The starting design is a 72-residue minibinder that lays its third and fourth helices, and the loop between them, against the growth inhibitor PemK from Pseudomonadota.

Target sequence: MSDKFQRGDIVLYPYLWRWQNNIHPHRDHGEKDRPVCMILAIKDKEGLTHILLLPISSKPPSHDQKAIEIPGLELRRANLTRYKRGWITVSECNYDVIEKSYHFDARRETIGRFSEAFLEEIRLAFAPFLATGSAKVSRT

Starting binder: MSLKEILKEKLKHVKDKEDVDKVLDKNEDEIDEIGSDEKKKEIFLDLVEKAIKVFPESAGIVAFLIKQIKNQ

The predicted pose of the binder on its target:
């Protein structure tokens, strides 16, 4: 099940925004399902798959968020054609472990993928936020 | 050999070695704590090796993994 997921995959996930986590510490679950991009997906020696997830939204970023507007070609490539405009937020992420997650549904099919070039653009924009430690919301 | 020394050797060829070394020095206590648990140490080293292939500027992902594994 978990072996079918790889870096770059887009899945539905109940993403918890950093502001939601700050207001309601100890929440049991996130908001409604939304598309998320797996910017990291690595399996450890025990077979557990560690993932970093970036949220995709039809709304532009709020003032305290940094996001990349998703090009129309990338929306079509990734099967996100319900979106007229889409943004991927790169200033925060959720962290999870697929095999132990109450939030990740490994039975679901992936929605799609972005091109490798766009994934690299996302990675480059996200990496400085990872370095500061302010980006992560742990779902474990 | 300490986990910090193992990491310095394993990461000696990364693009941002100076920044990685700063991260390792700054987080020595956390790294020693991870290293005191052989299972955590093995999982951590495995994750570091895999993650730096995705983030070749490695200081950020190394710092992230230190915090994540320490808190587990």
């Amino acid at each position: 099940m978990s072996d079918k997921f790889q870096r770059g995959d887009i899945v539905l996930y109940p993403y918890l925004w950093r502001w939601q986590n700050n207001i309601h510490p100890h929440r049991d679950h996130g908001e409604k399902d939304r598309p998320v991009c797996m910017i990291l997906a690595i399996k450890d020696k025990e077979g557990l798959t560690h993932i970093l997830l970036l949220p995709i939204s039809s709304k532009p970023p709020s003032h305290d968020q940094k996001a990349i507007e998703i090009p129309g070609l990338e929306l079509r490539r990734a099967n996100l054609t319900r979106y007229k405009r889409g943004w991927i937020t790169v200033s925060e992420c959720n962290y999870d472990v697929i095999e132990k997650s109450y939030h990740f549904d490994a039975r679901r099919e992936t929605i799609g993928r972005f091109s490798e070039a766009f994934l690299e653009e996302i990675r480059l924009a996200f990496a400085p936020f990872l370095a500061t430690g302010s980006a992560k919301v742990s779902r474990t | 050999m300490s986990l910090k020394e193992i990491l310095k050797e394993k990461l000696k060829h990364v693009k941002d070695k100076e920044d990685v070394d700063k991260v390792l020095d700054k987080n020595e206590d956390e790294i020693d704590e991870i290293g005191s648990d052989e299972k955590k140490k093995e999982i951590f080293l495995d994750l570091v090796e895999k993650a730096i292939k995705v983030f070749p500027e490695s200081a950020g992902i190394v710092a992230f993994l230190i915090k994540q594994i320490k808190n587990q």

Every structure here, and every gain, loss or tie, is a computational estimate rather than a measurement.

Along the binder's helix 3, Leu47, Lys50 and Val54 cover a target strand carrying Leu40 and Ile42. From the binder's loop, Phe55 reaches between that strand and a target helix, while Glu57 forms a salt bridge with target Arg123. Helix 4 lies across target Leu130 and Tyr95. Each mutant is built on the best design so far, the baseline, and compared with it.

Is changing Asp46 to Tyr and Phe64 to Gly enhancing, neutral or detrimental? In helix 3, binder Asp46 hydrogen-bonds to the backbone of target Lys45. In helix 4, Phe64 touches target Leu52, Tyr95, Leu130 and Lys136.

Prediction: Strongly detrimental. The mutant finds no reliable placement on the target. Tyrosine may forfeit the hydrogen bond and glycine may loosen the helix, but their effects cannot be separated.

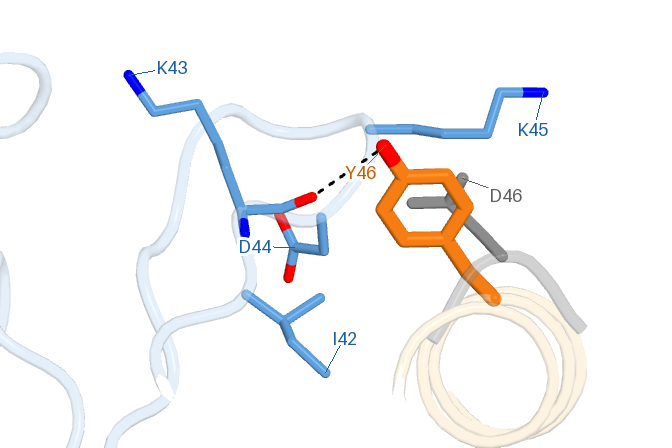
Asp46 to Tyr, with the old side chain gray, the new one orange, and target Ile42, Lys43, Asp44 and Lys45 blue. Here and below, any dashes link polar atoms that lie close in one sampled model; only those that persist from model to model count as bonds in the text.

Should Gln68 to Tyr go into the next round? Binder Gln68, in helix 4, rests against target Tyr95.

Prediction: No; it seems to undermine binding. The ring touches target His50 and Tyr95, but binder Phe64 loses target Leu52 and Leu130. Fitting the larger residue may disturb nearby packing.

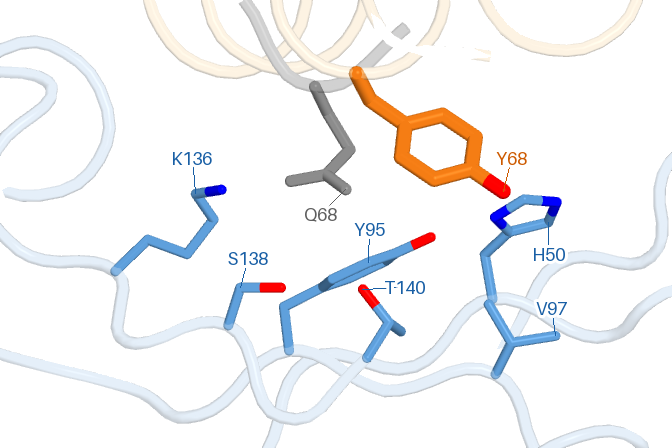
Gln68 to Tyr, with target His50, Tyr95 and Lys136.

How does Lys50 to Ile affect affinity? Binder Lys50, in helix 3, lies against target Ile42 and hydrogen-bonds to the backbone of target Lys43.

Prediction: Affinity falls sharply, and no convincing bound arrangement emerges. Isoleucine is hydrophobic like lysine's stem, but probably lacks the reach and polar tip this site needs.

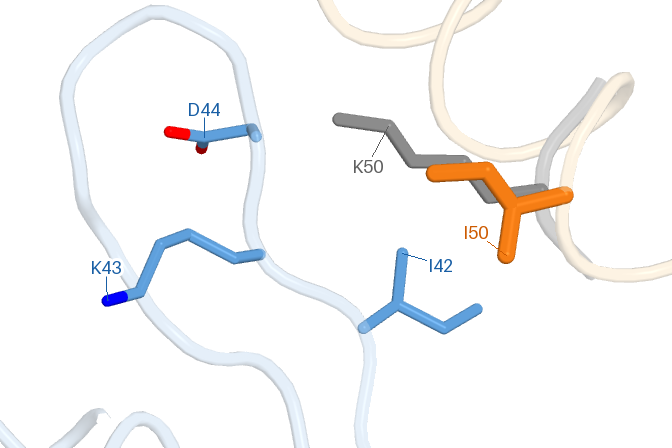
Lys50 to Ile, beside target Ile42, Lys43 and Asp44.

Do Ala51 to Leu and Pro56 to Tyr help, hurt or make no difference? Binder Ala51 in helix 3 grazes target Ile42, and Pro56 in the loop grazes target Arg123.

Prediction: They hurt badly, leaving the binder's position uncertain. Leucine could crowd the strand, or losing proline could reshape the loop that presents binder Phe55.

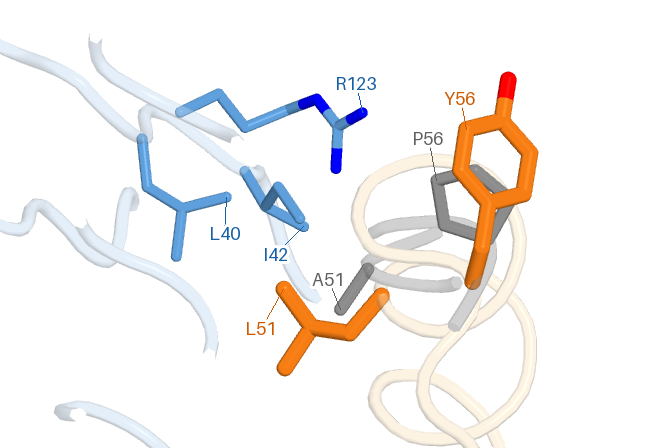
Ala51 to Leu and Pro56 to Tyr, with target Leu40, Ile42 and Arg123.

Should Ile43 to Gln and Gly60 to Asn be carried forward? Binder Ile43, in helix 3, contacts target Asp44 and Glu46. Gly60, in helix 4, hardly reaches target Leu130 and Ala131.

Prediction: Yes; the pair seems to boost binding, and this mutant becomes the baseline. Asn60 hydrogen-bonds to the backbone of target Ala127 and nestles against Leu130 and Ala131, while Gln43 only brushes target Asp44 and His50. Binder Phe55, Glu57 and Ala63 gain contacts with target Ile39, Ala127 and Ala131 respectively, though Ile61 loses target Leu130 and Phe64 loses target Tyr95. The new hydrogen bond may anchor helix 4, and glutamine may suit an acidic neighborhood better than isoleucine, but neither substitution can be credited alone.

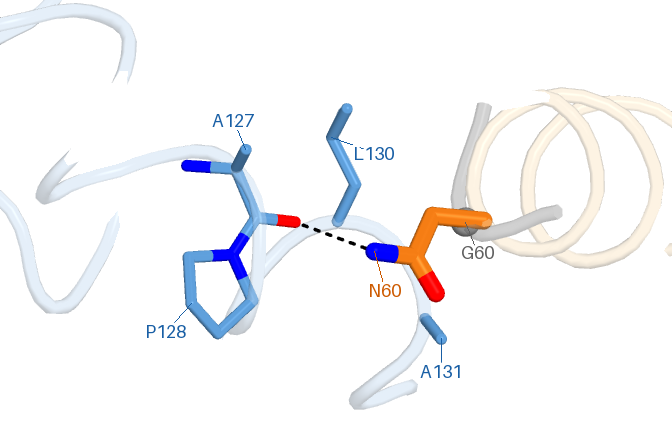
Gly60 to Asn, with target Ala127, Pro128, Leu130 and Ala131.

What does Gln68 to Tyr do to affinity on this baseline? Binder Gln68 now hydrogen-bonds to target Lys136 as well as touching Tyr95.

Prediction: Affinity decreases. Tyrosine contacts target His50 and Tyr95 and hydrogen-bonds to the latter, but gives up the bond to Lys136, apparently a poor trade.

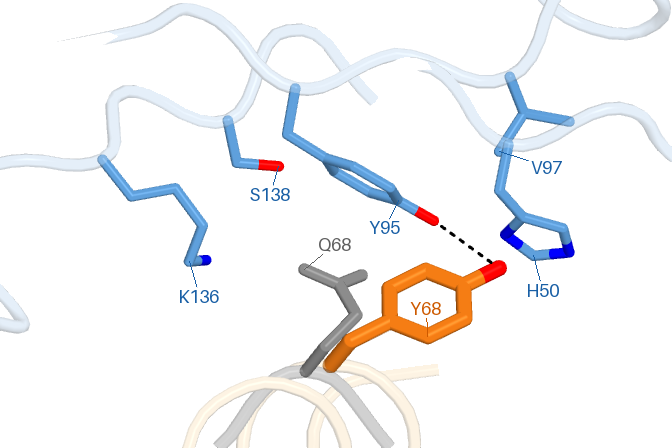
Gln68 to Tyr, among target His50, Tyr95, Val97 and Lys136.

Is Gln68 to Glu enhancing, neutral or detrimental? It puts a similarly sized acid in place of the binder amide that meets target Tyr95 and Lys136.

Prediction: Strongly detrimental. Glutamate stays against target Tyr95 and forms a salt bridge with Lys136, so the contacts do not explain the loss. Perhaps stripping water from the charge costs more than the bridge repays.

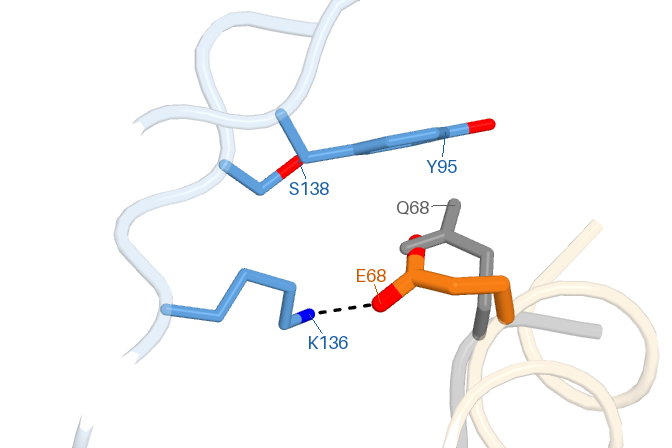
Gln68 to Glu, with target Tyr95, Lys136 and Ser138.

Do Lys12 to Glu and Gln68 to Tyr belong in the next round? Binder Lys12 sits in a loop without lasting target contact, while Gln68 meets target Tyr95 and Lys136.

Prediction: No; they seem to weaken binding. Glu12 stays off the interface, and Tyr68 again hydrogen-bonds to target Tyr95 instead of Lys136. The charge reversal offers no evident rescue.

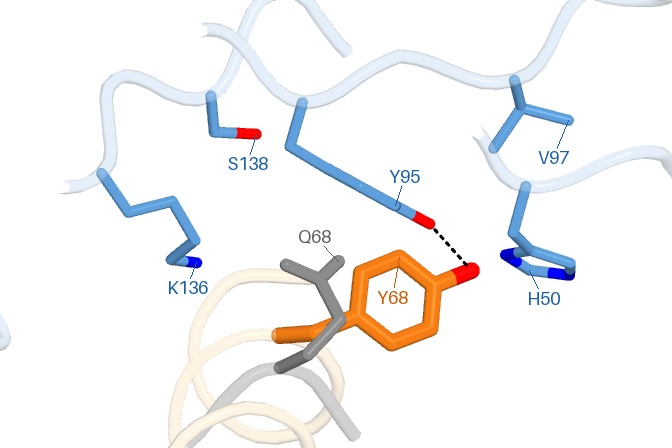
Gln68 to Tyr, near target His50, Tyr95 and Lys136.

How does affinity respond to His13 to Lys with Gln68 to Tyr? Binder His13 is another loop residue with no regular target partner, and Gln68 has its usual two, target Tyr95 and Lys136.

Prediction: Affinity drops. Lys13 makes no lasting contact, and Tyr68 touches only target Tyr95. The backbone of binder Val54 gains a hydrogen bond to target Arg123, Ile61 and Phe64 regain target Leu130 and Tyr95, and Glu57 loses target Ala127. Tyr68 is the likely liability, since it also fares worse alone.

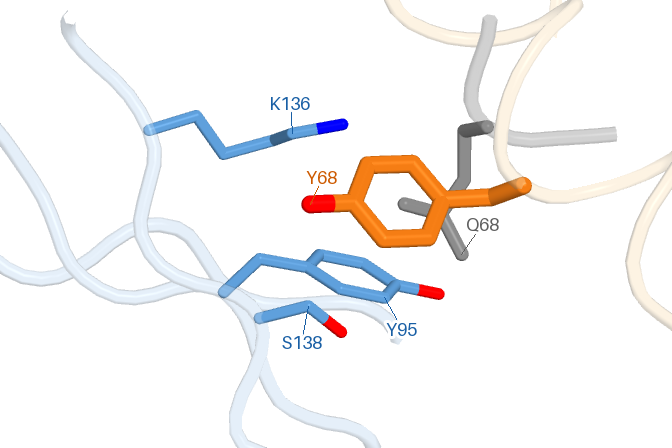
Gln68 to Tyr, beside target Tyr95, Lys136 and Ser138.

Are Glu57 to Lys and Asn60 to Ile helpful, neutral or harmful together? Binder Glu57 pairs with target Arg123 and touches Ala127, whose backbone hydrogen-bonds to binder Asn60.

Prediction: Very harmful. Lys57 disengages, and Ile60 touches target Ala127 and Ala131 without the hydrogen bond. Binder Pro56 picks up target Arg123 and Leu124, while Val54 and Phe55 lose their hold on the target strand. Charge repulsion and the missing bond could both contribute.

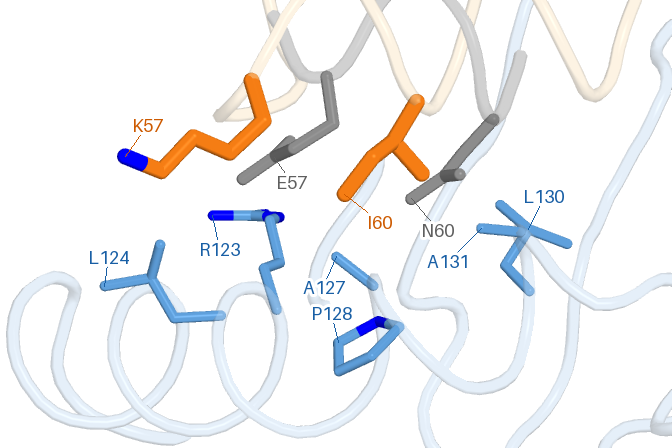
Glu57 to Lys and Asn60 to Ile, with target Arg123, Leu124, Ala127 and Ala131.

Should Asn60 to Glu and Phe64 to Tyr be adopted? Binder Asn60 engages target Ala127, Leu130 and Ala131, and Phe64 leans on target Leu52, Leu130 and Lys136.

Prediction: No; binding looks much weaker. Tyr64 keeps the same partners, but Glu60 retains only target Leu130. Binder Ala63 loses target Ala131, although Gln68 gains a hydrogen bond to target Tyr95. Glutamate cannot donate to a backbone carbonyl as asparagine can, a plausible cause, but tyrosine's hydroxyl may also matter.

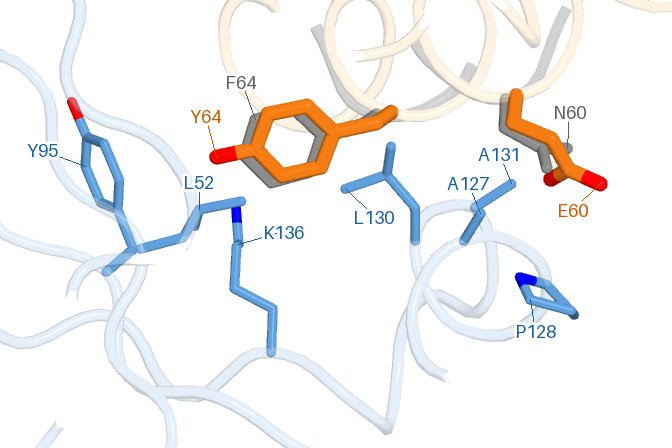
Asn60 to Glu and Phe64 to Tyr, with target Leu52, Ala127, Leu130 and Lys136.

What happens to affinity with Leu47 to Tyr and Ala51 to Gly? In helix 3, binder Leu47 fits against target Ile42 and His50, and Ala51 skims that same isoleucine.

Prediction: Affinity falls steeply, with no dependable docking position. The ring may be too bulky, and glycine may destabilize the helix.

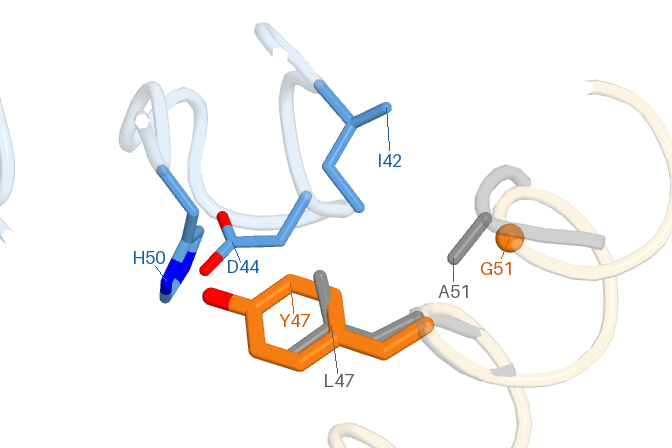
Leu47 to Tyr and Ala51 to Gly, laid onto the earlier design's pose, with target Ile42, Asp44 and His50.

Is Lys39 to Gly enhancing, neutral or detrimental? Binder Lys39, in helix 3, forms a salt bridge with target Glu46 in the starting design but only brushes it in this baseline.

Prediction: Neutral, so the baseline stays. Gly39 has no persistent target contact, suggesting that the lysine adds little here.

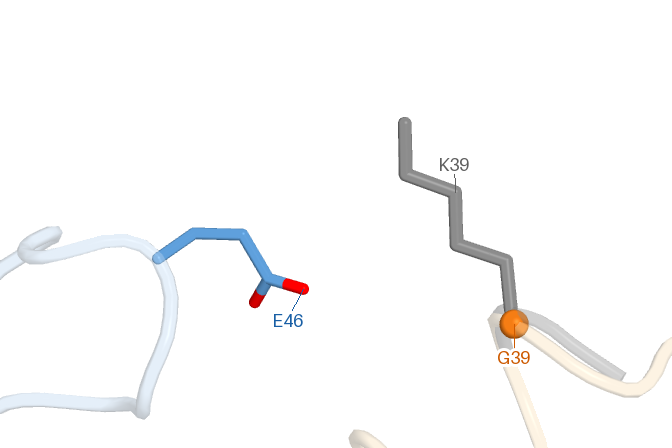
Lys39 to Gly, with target Glu46.

Should Lys39 to Asn go forward? It replaces the same binder lysine at the fringe of target Glu46.

Prediction: Optional; binding seems unaffected, and the substitution is not kept. Asn39 also makes no lasting contact, consistent with a tolerant edge position.

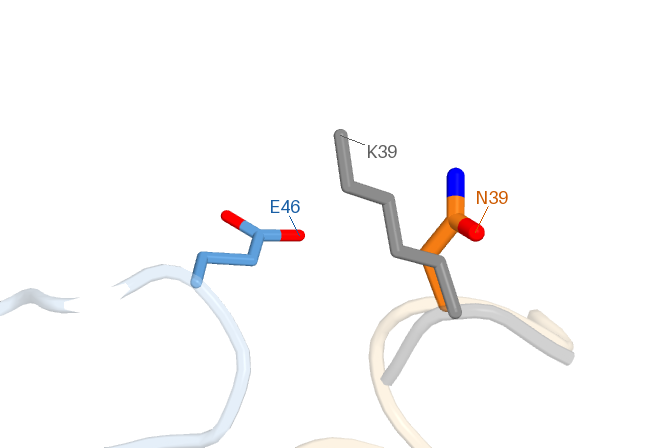
Lys39 to Asn, with target Glu46.

How does Asp32 to Glu affect affinity? Binder Asp32 lies in helix 2, with no consistent target contact.

Prediction: There is no discernible effect, and the baseline holds. Glu32 also stays clear of the target, so keeping the charge on a longer side chain probably changes little.

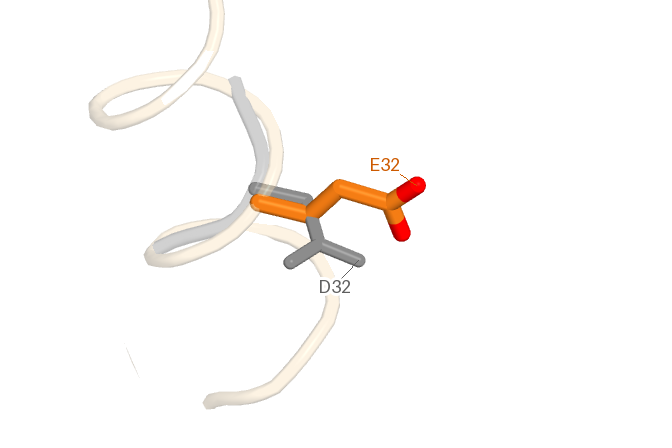
Asp32 to Glu, with no target residue close enough to draw.

Does Leu47 to Tyr alone help, hurt or make no difference? The binder leucine sits against target Ile42 and His50.

Prediction: It hurts greatly, and no trustworthy complex emerges. Tyrosine is thus enough to cause a large loss even with binder Ala51 intact, probably because its long, rigid side chain does not fit leucine's space.

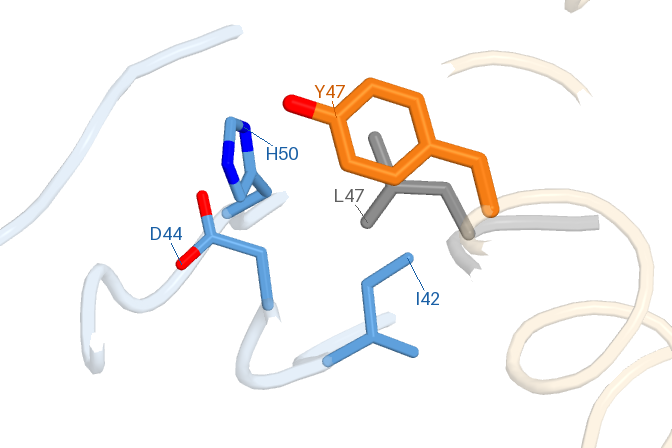
Leu47 to Tyr, with target Ile42, Asp44 and His50.

Should Lys50 to Arg join the design? Binder Lys50 lies along target Ile42 and bonds to the backbone of target Lys43.

Prediction: No; it seems to undermine binding severely. Arginine keeps both interactions, and binder Ile61 regains target Leu130, so the contacts leave this result unexplained.

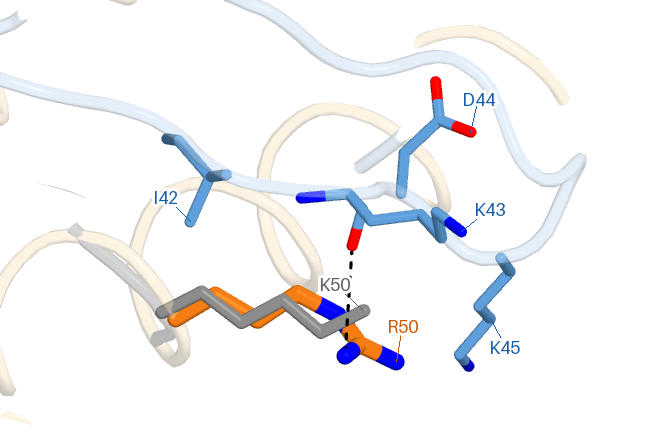
Lys50 to Arg, with target Ile42, Lys43, Asp44 and Lys45.

What does Phe64 to Ser do to affinity? The binder's ring contacts target Leu52, Leu130 and Lys136.

Prediction: Affinity increases, and this mutant becomes the baseline. Ser64 gives up target Leu52, keeps Leu130 and hydrogen-bonds to Lys136. Binder Gln68 adds a hydrogen bond to target Tyr95, while Asn60 loses target Leu130. A small polar residue may let helix 4 settle into better hydrogen-bonding geometry.

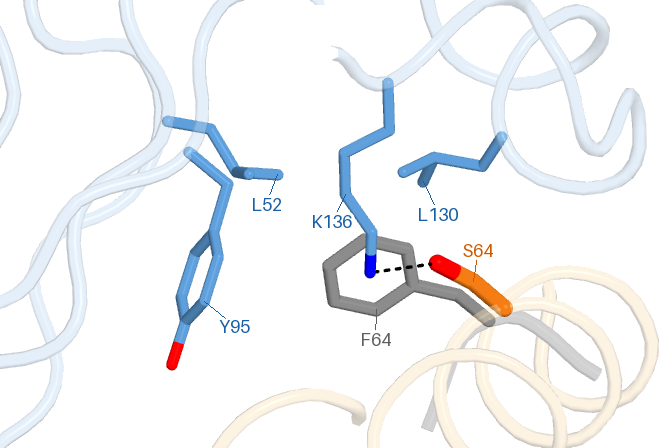
Phe64 to Ser, with target Leu52, Tyr95, Leu130 and Lys136.

The best design overall carries Ile43 to Gln, Gly60 to Asn and Phe64 to Ser, and is predicted to bind far better than the starting design.

Final binder: MSLKEILKEKLKHVKDKEDVDKVLDKNEDEIDEIGSDEKKKEQFLDLVEKAIKVFPESANIVASLIKQIKNQ

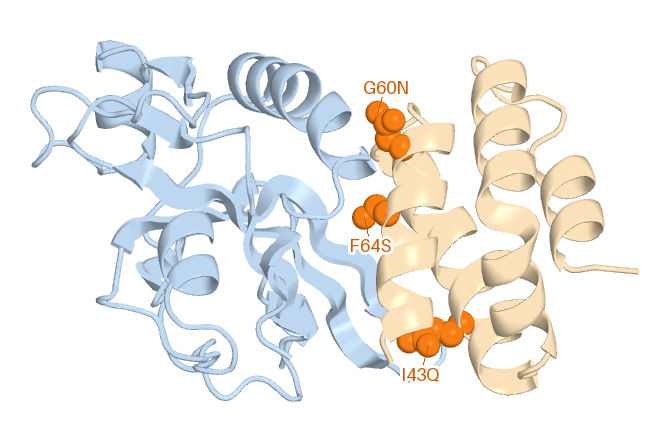
The final complex, with the target pale blue, the binder pale orange, and side chains that differ from the start as orange spheres.

What does PemK want from a binder? The predictions favor a snug hydrophobic center flanked by hydrogen bonds to the target's backbone. On helix 3, that means leucine at 47 against target Ile42 and His50, and lysine at 50 reaching the backbone of target Lys43. Binder Asp46 and Glu42 hold target Lys45 through a backbone hydrogen bond and a salt bridge. Binder Val54 and Phe55 cover target Leu40, with the ring spanning strand and helix, although no mutant tests either position.

Toward helix 4, the predictions favor compact polar side chains: asparagine at 60 for the backbone of target Ala127, serine at 64 for target Lys136, and uncharged glutamine at 68 for target Tyr95 and Lys136. In the loop, glutamate at 57 complements target Arg123. The evidence for binder positions 43, 46, 51, 56, 57 and 60 comes only from paired substitutions, so their individual needs are less certain.

The predictions argue against tyrosine at binder position 47 or 68, glutamate at 68, and either isoleucine or arginine at 50, while positions 32 and 39 tolerate the substitutions tried. They also caution against trusting a conservative swap, an extra contact or a new salt bridge on its own, since each can accompany weaker computed binding.